# Editing an antibody Fv against a bacterial HTH arsR-type domain-containing protein

Target sequence: MSDKIFEALASSPRRQILAYLSEQELPAGDIAARFAMSAPSISRHLSVLENAGLITGERRGQYVVYRLNPDNLVNTLSQFAMTVCPVAGPLKRESKAAKKAKGV

Starting Fv, numbered sequentially along each chain: VH: QVQLVQSGAEVKKPGASVKVSCKASGYTSTDSVIHWVRQAPGQGLEWMGYINMYDGETSYHQNFKDRVTMTRDTSISTAYMELSRLRSDDTAVYYCARRIYNELPGNEEAIWGQGTTVTVSS VL: DIVMSQSPSSLSASVGDRVTITCKSSQSTGPDPDDEIYVAWYQQKPGKSPKLLIYWTDTLASGVPDRFSGSGSGTDFTLTISSLQPEDFATYYCQQEDPPWTFGQGTKLEIK

Predicted starting complex, target first:
Amino acid sequence: MSDKIFEALASSPRRQILAYLSEQELPAGDIAARFAMSAPSISRHLSVLENAGLITGERRGQYVVYRLNPDNLVNTLSQFAMTVCPVAGPLKRESKAAKKAKGV
Amino acid sequence: QVQLVQSGAEVKKPGASVKVSCKASGYTSTDSVIHWVRQAPGQGLEWMGYINMYDGETSYHQNFKDRVTMTRDTSISTAYMELSRLRSDDTAVYYCARRIYNELPGNEEAIWGQGTTVTVSS
Amino acid sequence: DIVMSQSPSSLSASVGDRVTITCKSSQSTGPDPDDEIYVAWYQQKPGKSPKLLIYWTDTLASGVPDRFSGSGSGTDFTLTISSLQPEDFATYYCQQEDPPWTFGQGTKLEIK
């Protein structure tokens, strides 16, 4: 899981897709419209992000709408920070901010 | 109907600049990338660059990087391409273009402006 | 830039003929080495803007007659017109679809 997340984040287009989805969920067509690259190239990036568990696609009629899955990203980054920097304790994957984002 | 409507023909002298407009109608252009392509008389298509209408990001082909500026005005859904230090070999038809991606397989459209003729002569 | 080498430069054919136009790319990947080459084909008539025929190498654009087809992979790409019609007189361009966009030099198709 964490290896896929770091690999997914290693691409500038994929990080930009995540930034767009942090503002709102978007149909695949609206995501693609914000990039100059071809639609197959965008579709490959979306697949890499979805396979890493960072986004979820949901069919709504004839459209696929993508949304961000922040929990996997937050948990992975927090765990990595705790592993390499002991003073990063406030970044624990069980932080109150992460629980609040789940709507608890 | 989505359309890209360009400004009218221009006649310029060498050393001048030209600014071509490309107005989108029938949708908001804040979520699109507008490409610029030119075609010299009797020649093929030459890509000049793009502007991302959403965030203003530009990418210019190396051949034009020092002379081209692409801008946008999102309030009127209009992209601009300005080419400076014109030479006679800049005589061409200049197109703006956009690809519209539909999420269904087999549903992609290309929208091209009508073209703007720029003639550079002494 | 990925060079698209289009052939032939010009072609004469009769109504009803099968016509094939080819493009070769200078590399087997797109500008992103993780991507394949994706090719679009355009038709352009004198004084008109280009019209999209084929995109993503083999997908027919909306409203385009099914006598047009695209194929290819790696570095070799083709446009085929299965039964040439009088209205198919035009110049045809292949295009590598990821920026920087590159176009083949064109094929002028003349109907006998």

All structures and binding effects described here were predicted by computation, not measured in experiments.

## Round 1: heavy-chain Tyr50 to Asp, light-chain Asp35 to Val

Heavy-chain Tyr50 rested against target Ala36, and light-chain Asp35 hydrogen-bonded to target Ser41. With Asp and Val in their respective places, the design ranked higher and became the template for further edits.

Asp50 only grazed Ala36, while Val35 lay against target Ser41, Arg44 and His45. Light-chain Asp32 gained a hydrogen bond to target His45, and light-chain Asp34 a salt bridge to target Arg14, although heavy-chain Tyr54 lost its hydrogen bond to target Arg34. A better-seated light-chain loop may explain the gain, but neither edit was tested alone.

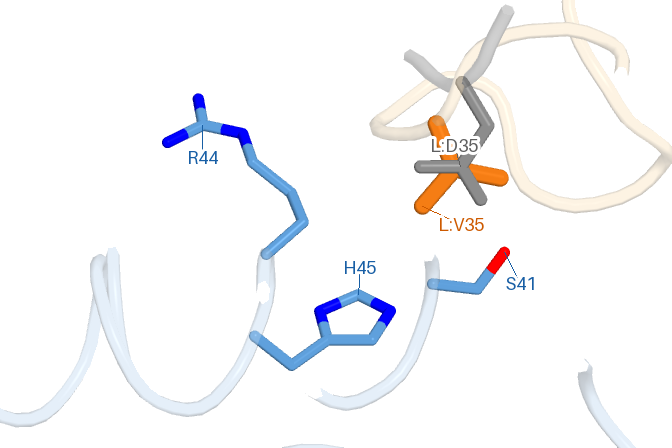
Light-chain Asp35 (gray) to Val (orange), with target Ser41, Arg44 and His45 in blue. Each close-up shows one of several predicted models, with close polar atoms joined by dashes; the description keeps to bonds found in a majority of the models.

## Round 2: heavy-chain Glu103 to Tyr

Glu103 touched target Ala28, Gly29 and Tyr63 and hydrogen-bonded to the Gly29 backbone. Tyr was predicted to weaken binding and was dropped. The complex could not be modelled reliably, but a bulky ring probably substituted poorly for a carboxylate, which suits the exposed backbone NH groups at the start of a helix.

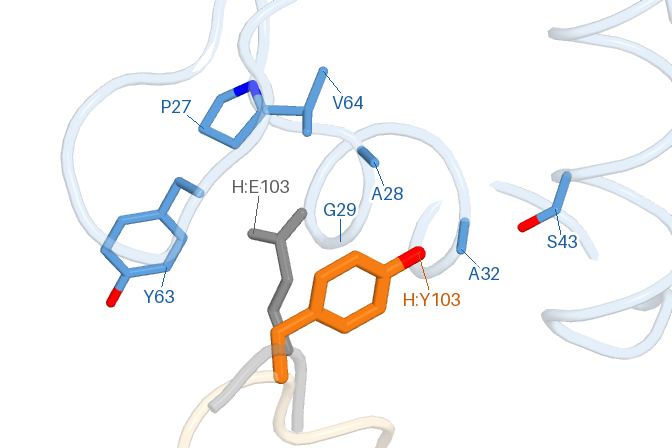
Heavy-chain Glu103 to Tyr, near target Ala28, Gly29 and Tyr63.

## Round 3: heavy-chain Tyr54 to Leu, light-chain Tyr38 to Gln

Heavy-chain Tyr54 leaned on target Tyr20 and Arg34, and light-chain Tyr38 on target Pro40. Predicted affinity was far lower with Leu and Gln, so the template stood. No dependable structure emerged. Losing broad aromatic surfaces was a plausible cause, though either edit could have dominated.

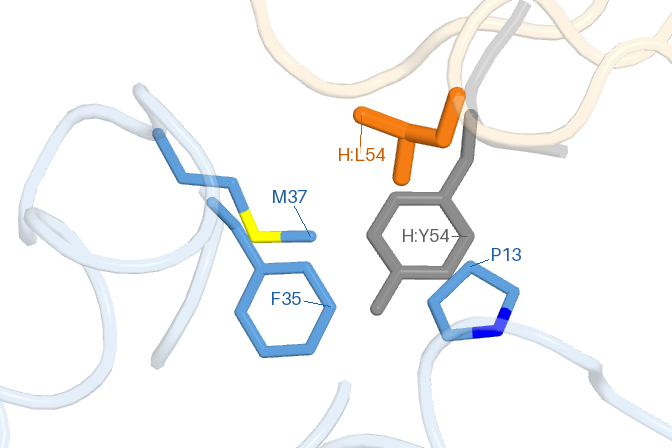
Heavy-chain Tyr54 to Leu, with the old binder overlaid on the new pose near target Pro13, Phe35 and Met37.

## Round 4: heavy-chain Ser32 to Val, light-chain Asp34 to Asn

Heavy-chain Ser32 only brushed target Ala33, whereas light-chain Asp34 formed the salt bridge with target Arg14. The edited design ranked far lower and was discarded. Its placement was uncertain. Neutral Asn cannot preserve a charge pair, but the branched Val may also have disturbed its own loop.

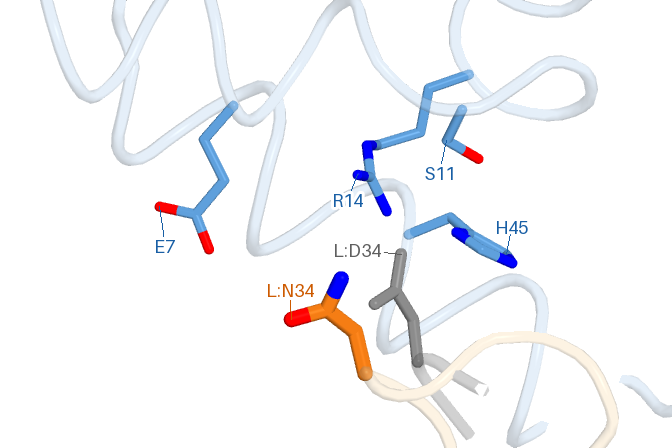
Light-chain Asp34 to Asn, near target Ser11, Arg14 and His45.

## Round 5: heavy-chain Ile100 to Val, light-chain Val35 to Asp

Heavy-chain Ile100 had no lasting contact with the target, while light-chain Val35 touched target Ser41, Arg44 and His45. Shortening the former and restoring Asp at the latter was predicted to be very harmful, and neither edit was kept. No trustworthy pose resulted. The outcome fitted a preference for nonpolar contact at position 35, although Ile100 may have supported the heavy-chain loop.

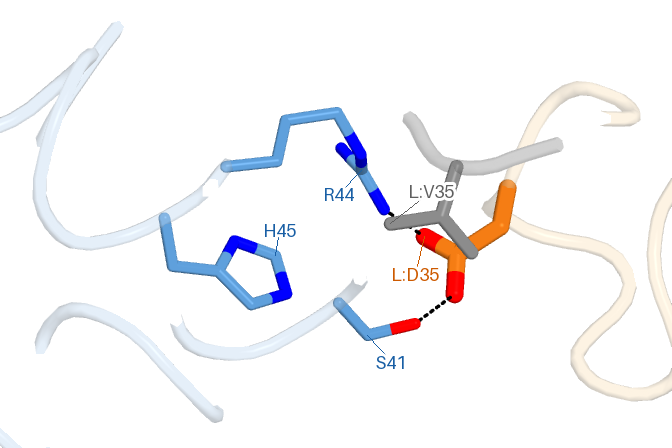
Light-chain Val35 to Asp, beside target Ser41, Arg44 and His45.

## Round 6: light-chain Pro99 to Ala

Pro99 sat against target Ala36. The Ala variant was predicted to bind far more weakly and was set aside. Without a reliable model of the complex, contacts could not explain why this template tolerated the edit so poorly.

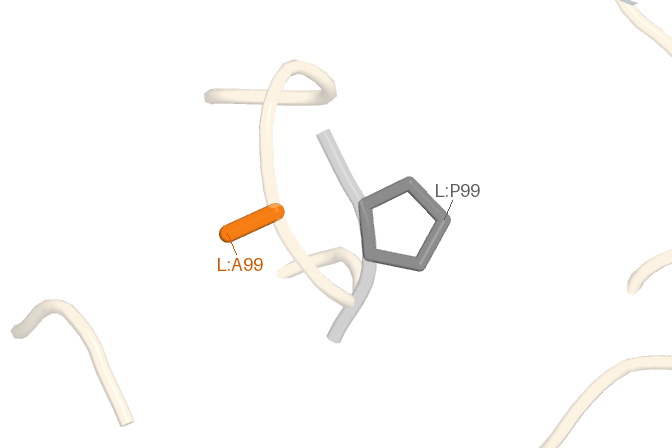
Light-chain Pro99 to Ala, with the old binder overlaid on the new pose and no target residue close enough to draw.

## Round 7: heavy-chain Glu103 to Leu

Leu replaced the Glu that hydrogen-bonded to the target's Gly29 backbone beside Ala28 and Tyr63. Predicted affinity was much lower, and Glu stayed. The binding geometry was unresolved, but a Leu side chain cannot accept hydrogen bonds, suggesting that nonpolar contact alone was insufficient here.

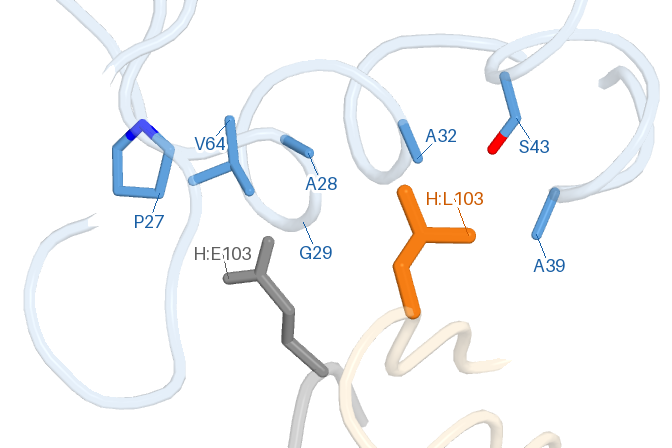
Heavy-chain Glu103 to Leu, near target Ala28, Gly29 and Val64.

## Round 8: heavy-chain Val33 to Leu and Leu104 to Arg

Val33 contacted target Phe35 and Ala36, and Leu104 lay along target Gln62 and Tyr63. Together, the edits were predicted to weaken binding greatly and were rejected. No convincing arrangement was found. Extra bulk at 33, a new charge at 104, or both may have spoiled the fit.

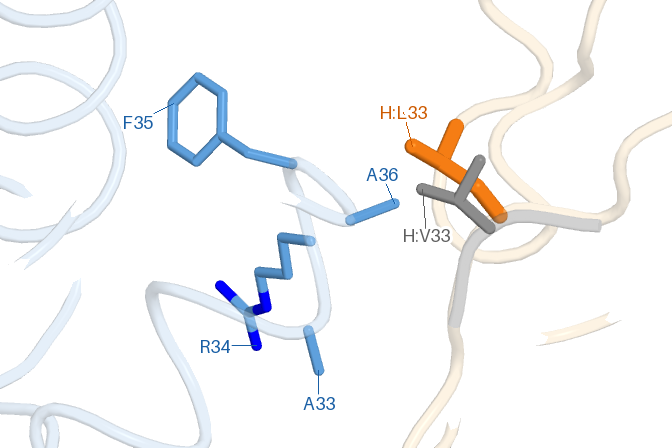
Heavy-chain Val33 to Leu, beside target Arg34, Phe35 and Ala36.

## Round 9: heavy-chain Pro105 to Asn

Pro105 made no persistent contact with the target. Asn was predicted to be helpful and entered the template.

It made no lasting contact either. Elsewhere, heavy-chain Asp31 came near the like-charged target Asp30, and heavy-chain Tyr101 lost contact with target Gly29. These shifts did not explain the gain. Removing proline's backbone constraint may have let the loop settle more comfortably.

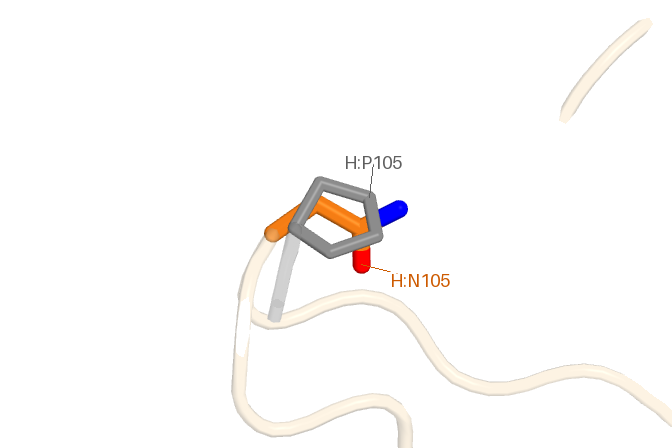
Heavy-chain Pro105 to Asn, with no target residue close enough to draw.

## Round 10: light-chain Pro99 to Ala

Pro99, still against target Ala36, was again changed to Ala, now alongside heavy-chain Asn105. This design was predicted to bind more tightly and became the template.

Ala99 kept the contact and added a backbone-to-backbone hydrogen bond with Ala36, plausibly using the NH group that proline lacks. Heavy-chain Asp31 also no longer sat near target Asp30. Only Asn105 distinguished this design from the one in round 6, so the value of a light-chain edit apparently depended on a heavy-chain loop.

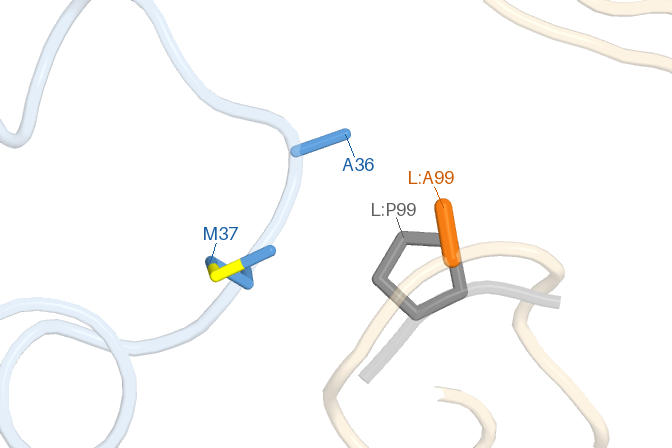
Light-chain Pro99 to Ala, beside target Ala36 and Met37.

## Round 11: light-chain Glu36 to Met

Glu36 had no stable partner on the target. Met was predicted to be harmless but offered no clear gain, so it was not adopted. It also formed no lasting contact, which probably explained why the charge mattered little.

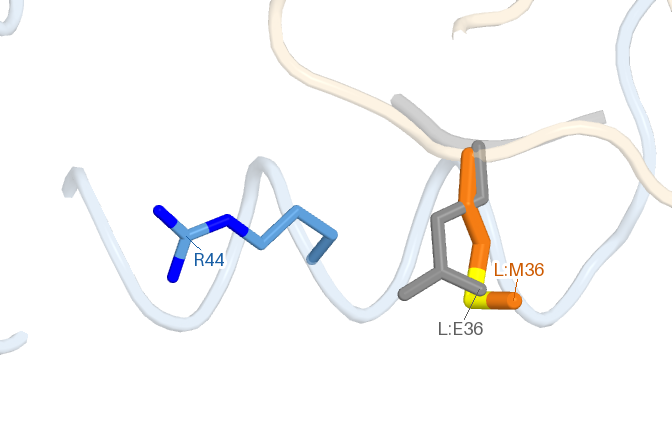
Light-chain Glu36 to Met, near target Arg44.

## Round 12: heavy-chain Glu103 to Asp

In this template, Glu103 hydrogen-bonded to the backbones of target Gly29 and Val64 and touched Ala28 and Tyr63. The shorter Asp ranked lower and was not kept.

It retained the Gly29 bond and Tyr63 contact, but lost Val64 and Ala28 and sat near the negative target Asp30. Heavy-chain Val33 gained contacts with target Ala33 and Arg34, evidently without compensating. Reach seemed to matter as well as charge.

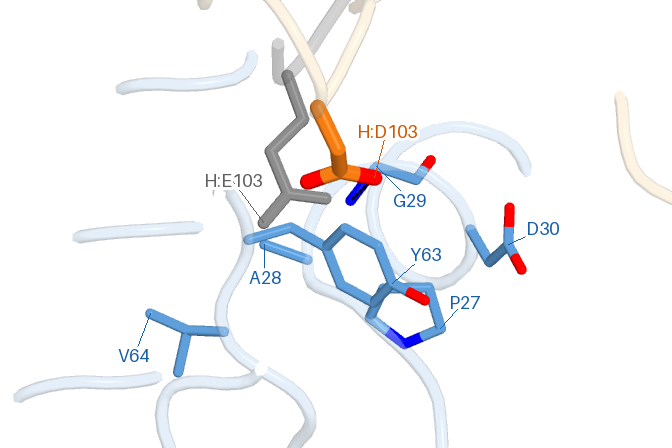
Heavy-chain Glu103 to Asp, near target Gly29, Asp30, Tyr63 and Val64.

## Round 13: heavy-chain Glu103 to Met and Leu104 to Asp

Glu103 bridged target Gly29 and Val64, while Leu104 covered target Gln62 and Tyr63. Replacing both gave a far lower predicted affinity, leaving the template unchanged. Met103 touched Gly29 and Tyr63 without hydrogen bonding, and Asp104 scarcely reached Gln62. Both the lost backbone bonds and the lost packing may have contributed.

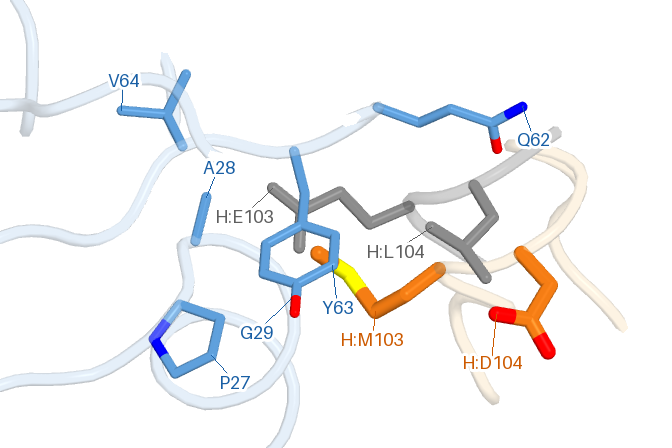
Heavy-chain Glu103 to Met and Leu104 to Asp, near target Gly29, Gln62, Tyr63 and Val64.

## Round 14: heavy-chain Val33 to Leu

Val33, nestled against target Phe35 and Ala36, was now edited alone. The variant was predicted to bind more weakly, so Val remained. Leu kept those contacts and added target Arg34. More contact was no guarantee of a better fit, and the compact Val probably matched this surface more closely.

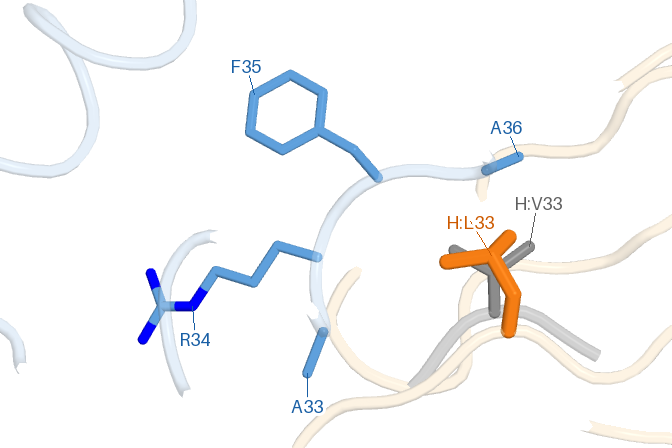
Heavy-chain Val33 to Leu, beside target Ala33, Arg34, Phe35 and Ala36.

## Round 15: heavy-chain Val33 to Trp, light-chain Tyr38 to Trp

Heavy-chain Val33 met target Phe35 and Ala36, and light-chain Tyr38 met target Pro40. Placing Trp at both was predicted to be harmful, and the pair was dropped.

Both tryptophans preserved those contacts, and Trp33 hydrogen-bonded to the target's Arg34 backbone. However, heavy-chain Asn52 lost its bonds to that backbone and target Tyr20, and heavy-chain His35 lost contact with Ala36. Crowding by Trp33 was a likely cause, though the edits were not separated.

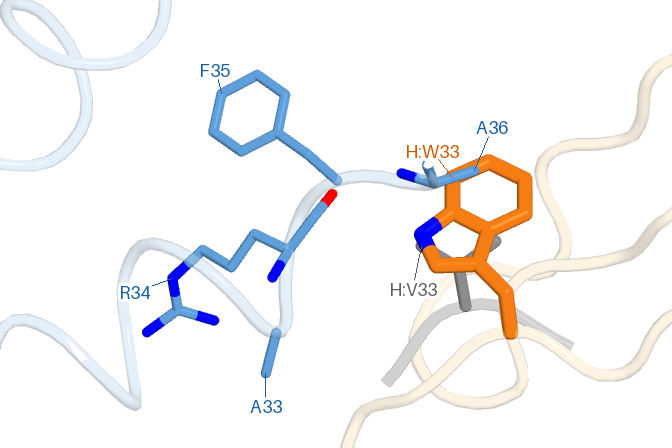
Heavy-chain Val33 to Trp, beside target Arg34, Phe35 and Ala36.

## Round 16: heavy-chain Glu103 to Phe, light-chain Glu97 to Tyr

Heavy-chain Glu103 held the target backbone at Gly29 and Val64, while light-chain Glu97 merely skimmed target Ala36 and Ser38. The aromatic pair ranked far lower and was rejected. The Fv could not be placed with confidence. Phe cannot make Glu's side-chain hydrogen bonds, but the bulk of Tyr97 may also have mattered.

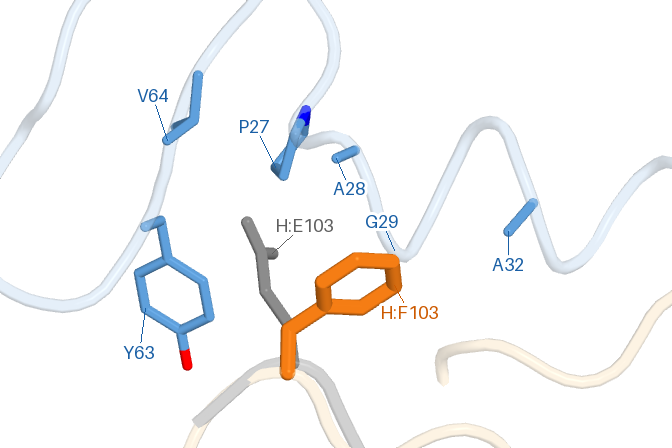
Heavy-chain Glu103 to Phe, near target Gly29, Tyr63 and Val64.

## Round 17: heavy-chain Asn102 to Asp

Asn102 did not consistently touch the target. With Asp, predicted affinity was about the same, and the template was retained. Asp likewise found no partner, probably leaving its charge little to act on.

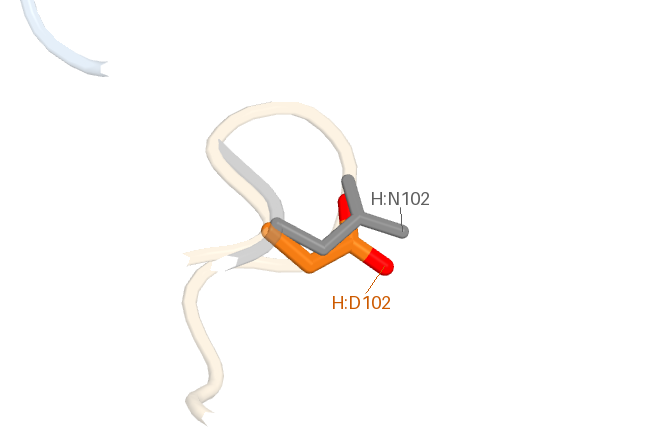
Heavy-chain Asn102 to Asp, with no target residue close enough to draw.

## The final design and what the predictions favor

The best design came from round 10 and carried heavy-chain Tyr50 to Asp and Pro105 to Asn, with light-chain Asp35 to Val and Pro99 to Ala. It ranked far higher than the start, and its interface was predicted with moderate confidence.

Final Fv: VH: QVQLVQSGAEVKKPGASVKVSCKASGYTSTDSVIHWVRQAPGQGLEWMGDINMYDGETSYHQNFKDRVTMTRDTSISTAYMELSRLRSDDTAVYYCARRIYNELNGNEEAIWGQGTTVTVSS VL: DIVMSQSPSSLSASVGDRVTITCKSSQSTGPDPDVEIYVAWYQQKPGKSPKLLIYWTDTLASGVPDRFSGSGSGTDFTLTISSLQPEDFATYYCQQEDAPWTFGQGTKLEIK

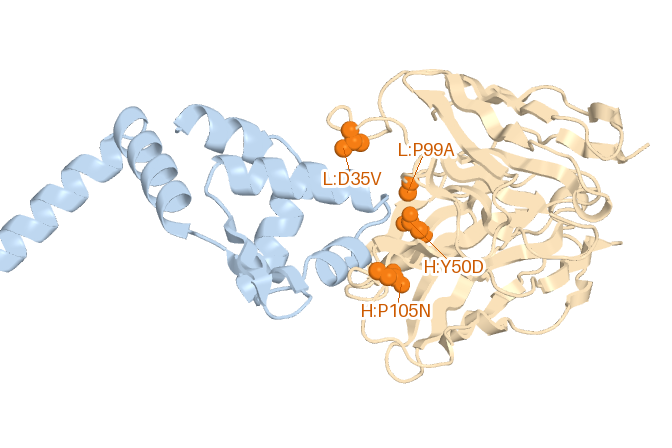
The final complex, with the target pale blue, the binder pale orange and side chains that differ from the start as orange spheres.

On the heavy chain, the predictions favor Glu at 103, long enough to hydrogen-bond to the target backbone at both Gly29 and Val64, and a compact Val at 33 against target Phe35 and Ala36. Paired edits also support a nonpolar Leu104 beside target Tyr63 and an aromatic Tyr54 against target Tyr20 and Arg34, where heavy-chain Asn52 adds hydrogen bonds.

On the light chain, again judging from paired edits, they favor an acidic Asp34 facing target Arg14, a small nonpolar Val35 against the target helix bearing Ser41, and Tyr38 on target Pro40. Light-chain Trp56 against target Ala39 and Pro40, and Asp98 bonded to target Ser38 and Ser41, also carry the modelled interface but were never varied. Light-chain Ala99, with its backbone bond to target Ala36, is favored only alongside heavy-chain Asn105.

The predictions argue against shortening or neutralizing heavy-chain Glu103, enlarging heavy-chain Val33 and, less certainly, giving up the aromatic contacts or the salt bridge to target Arg14.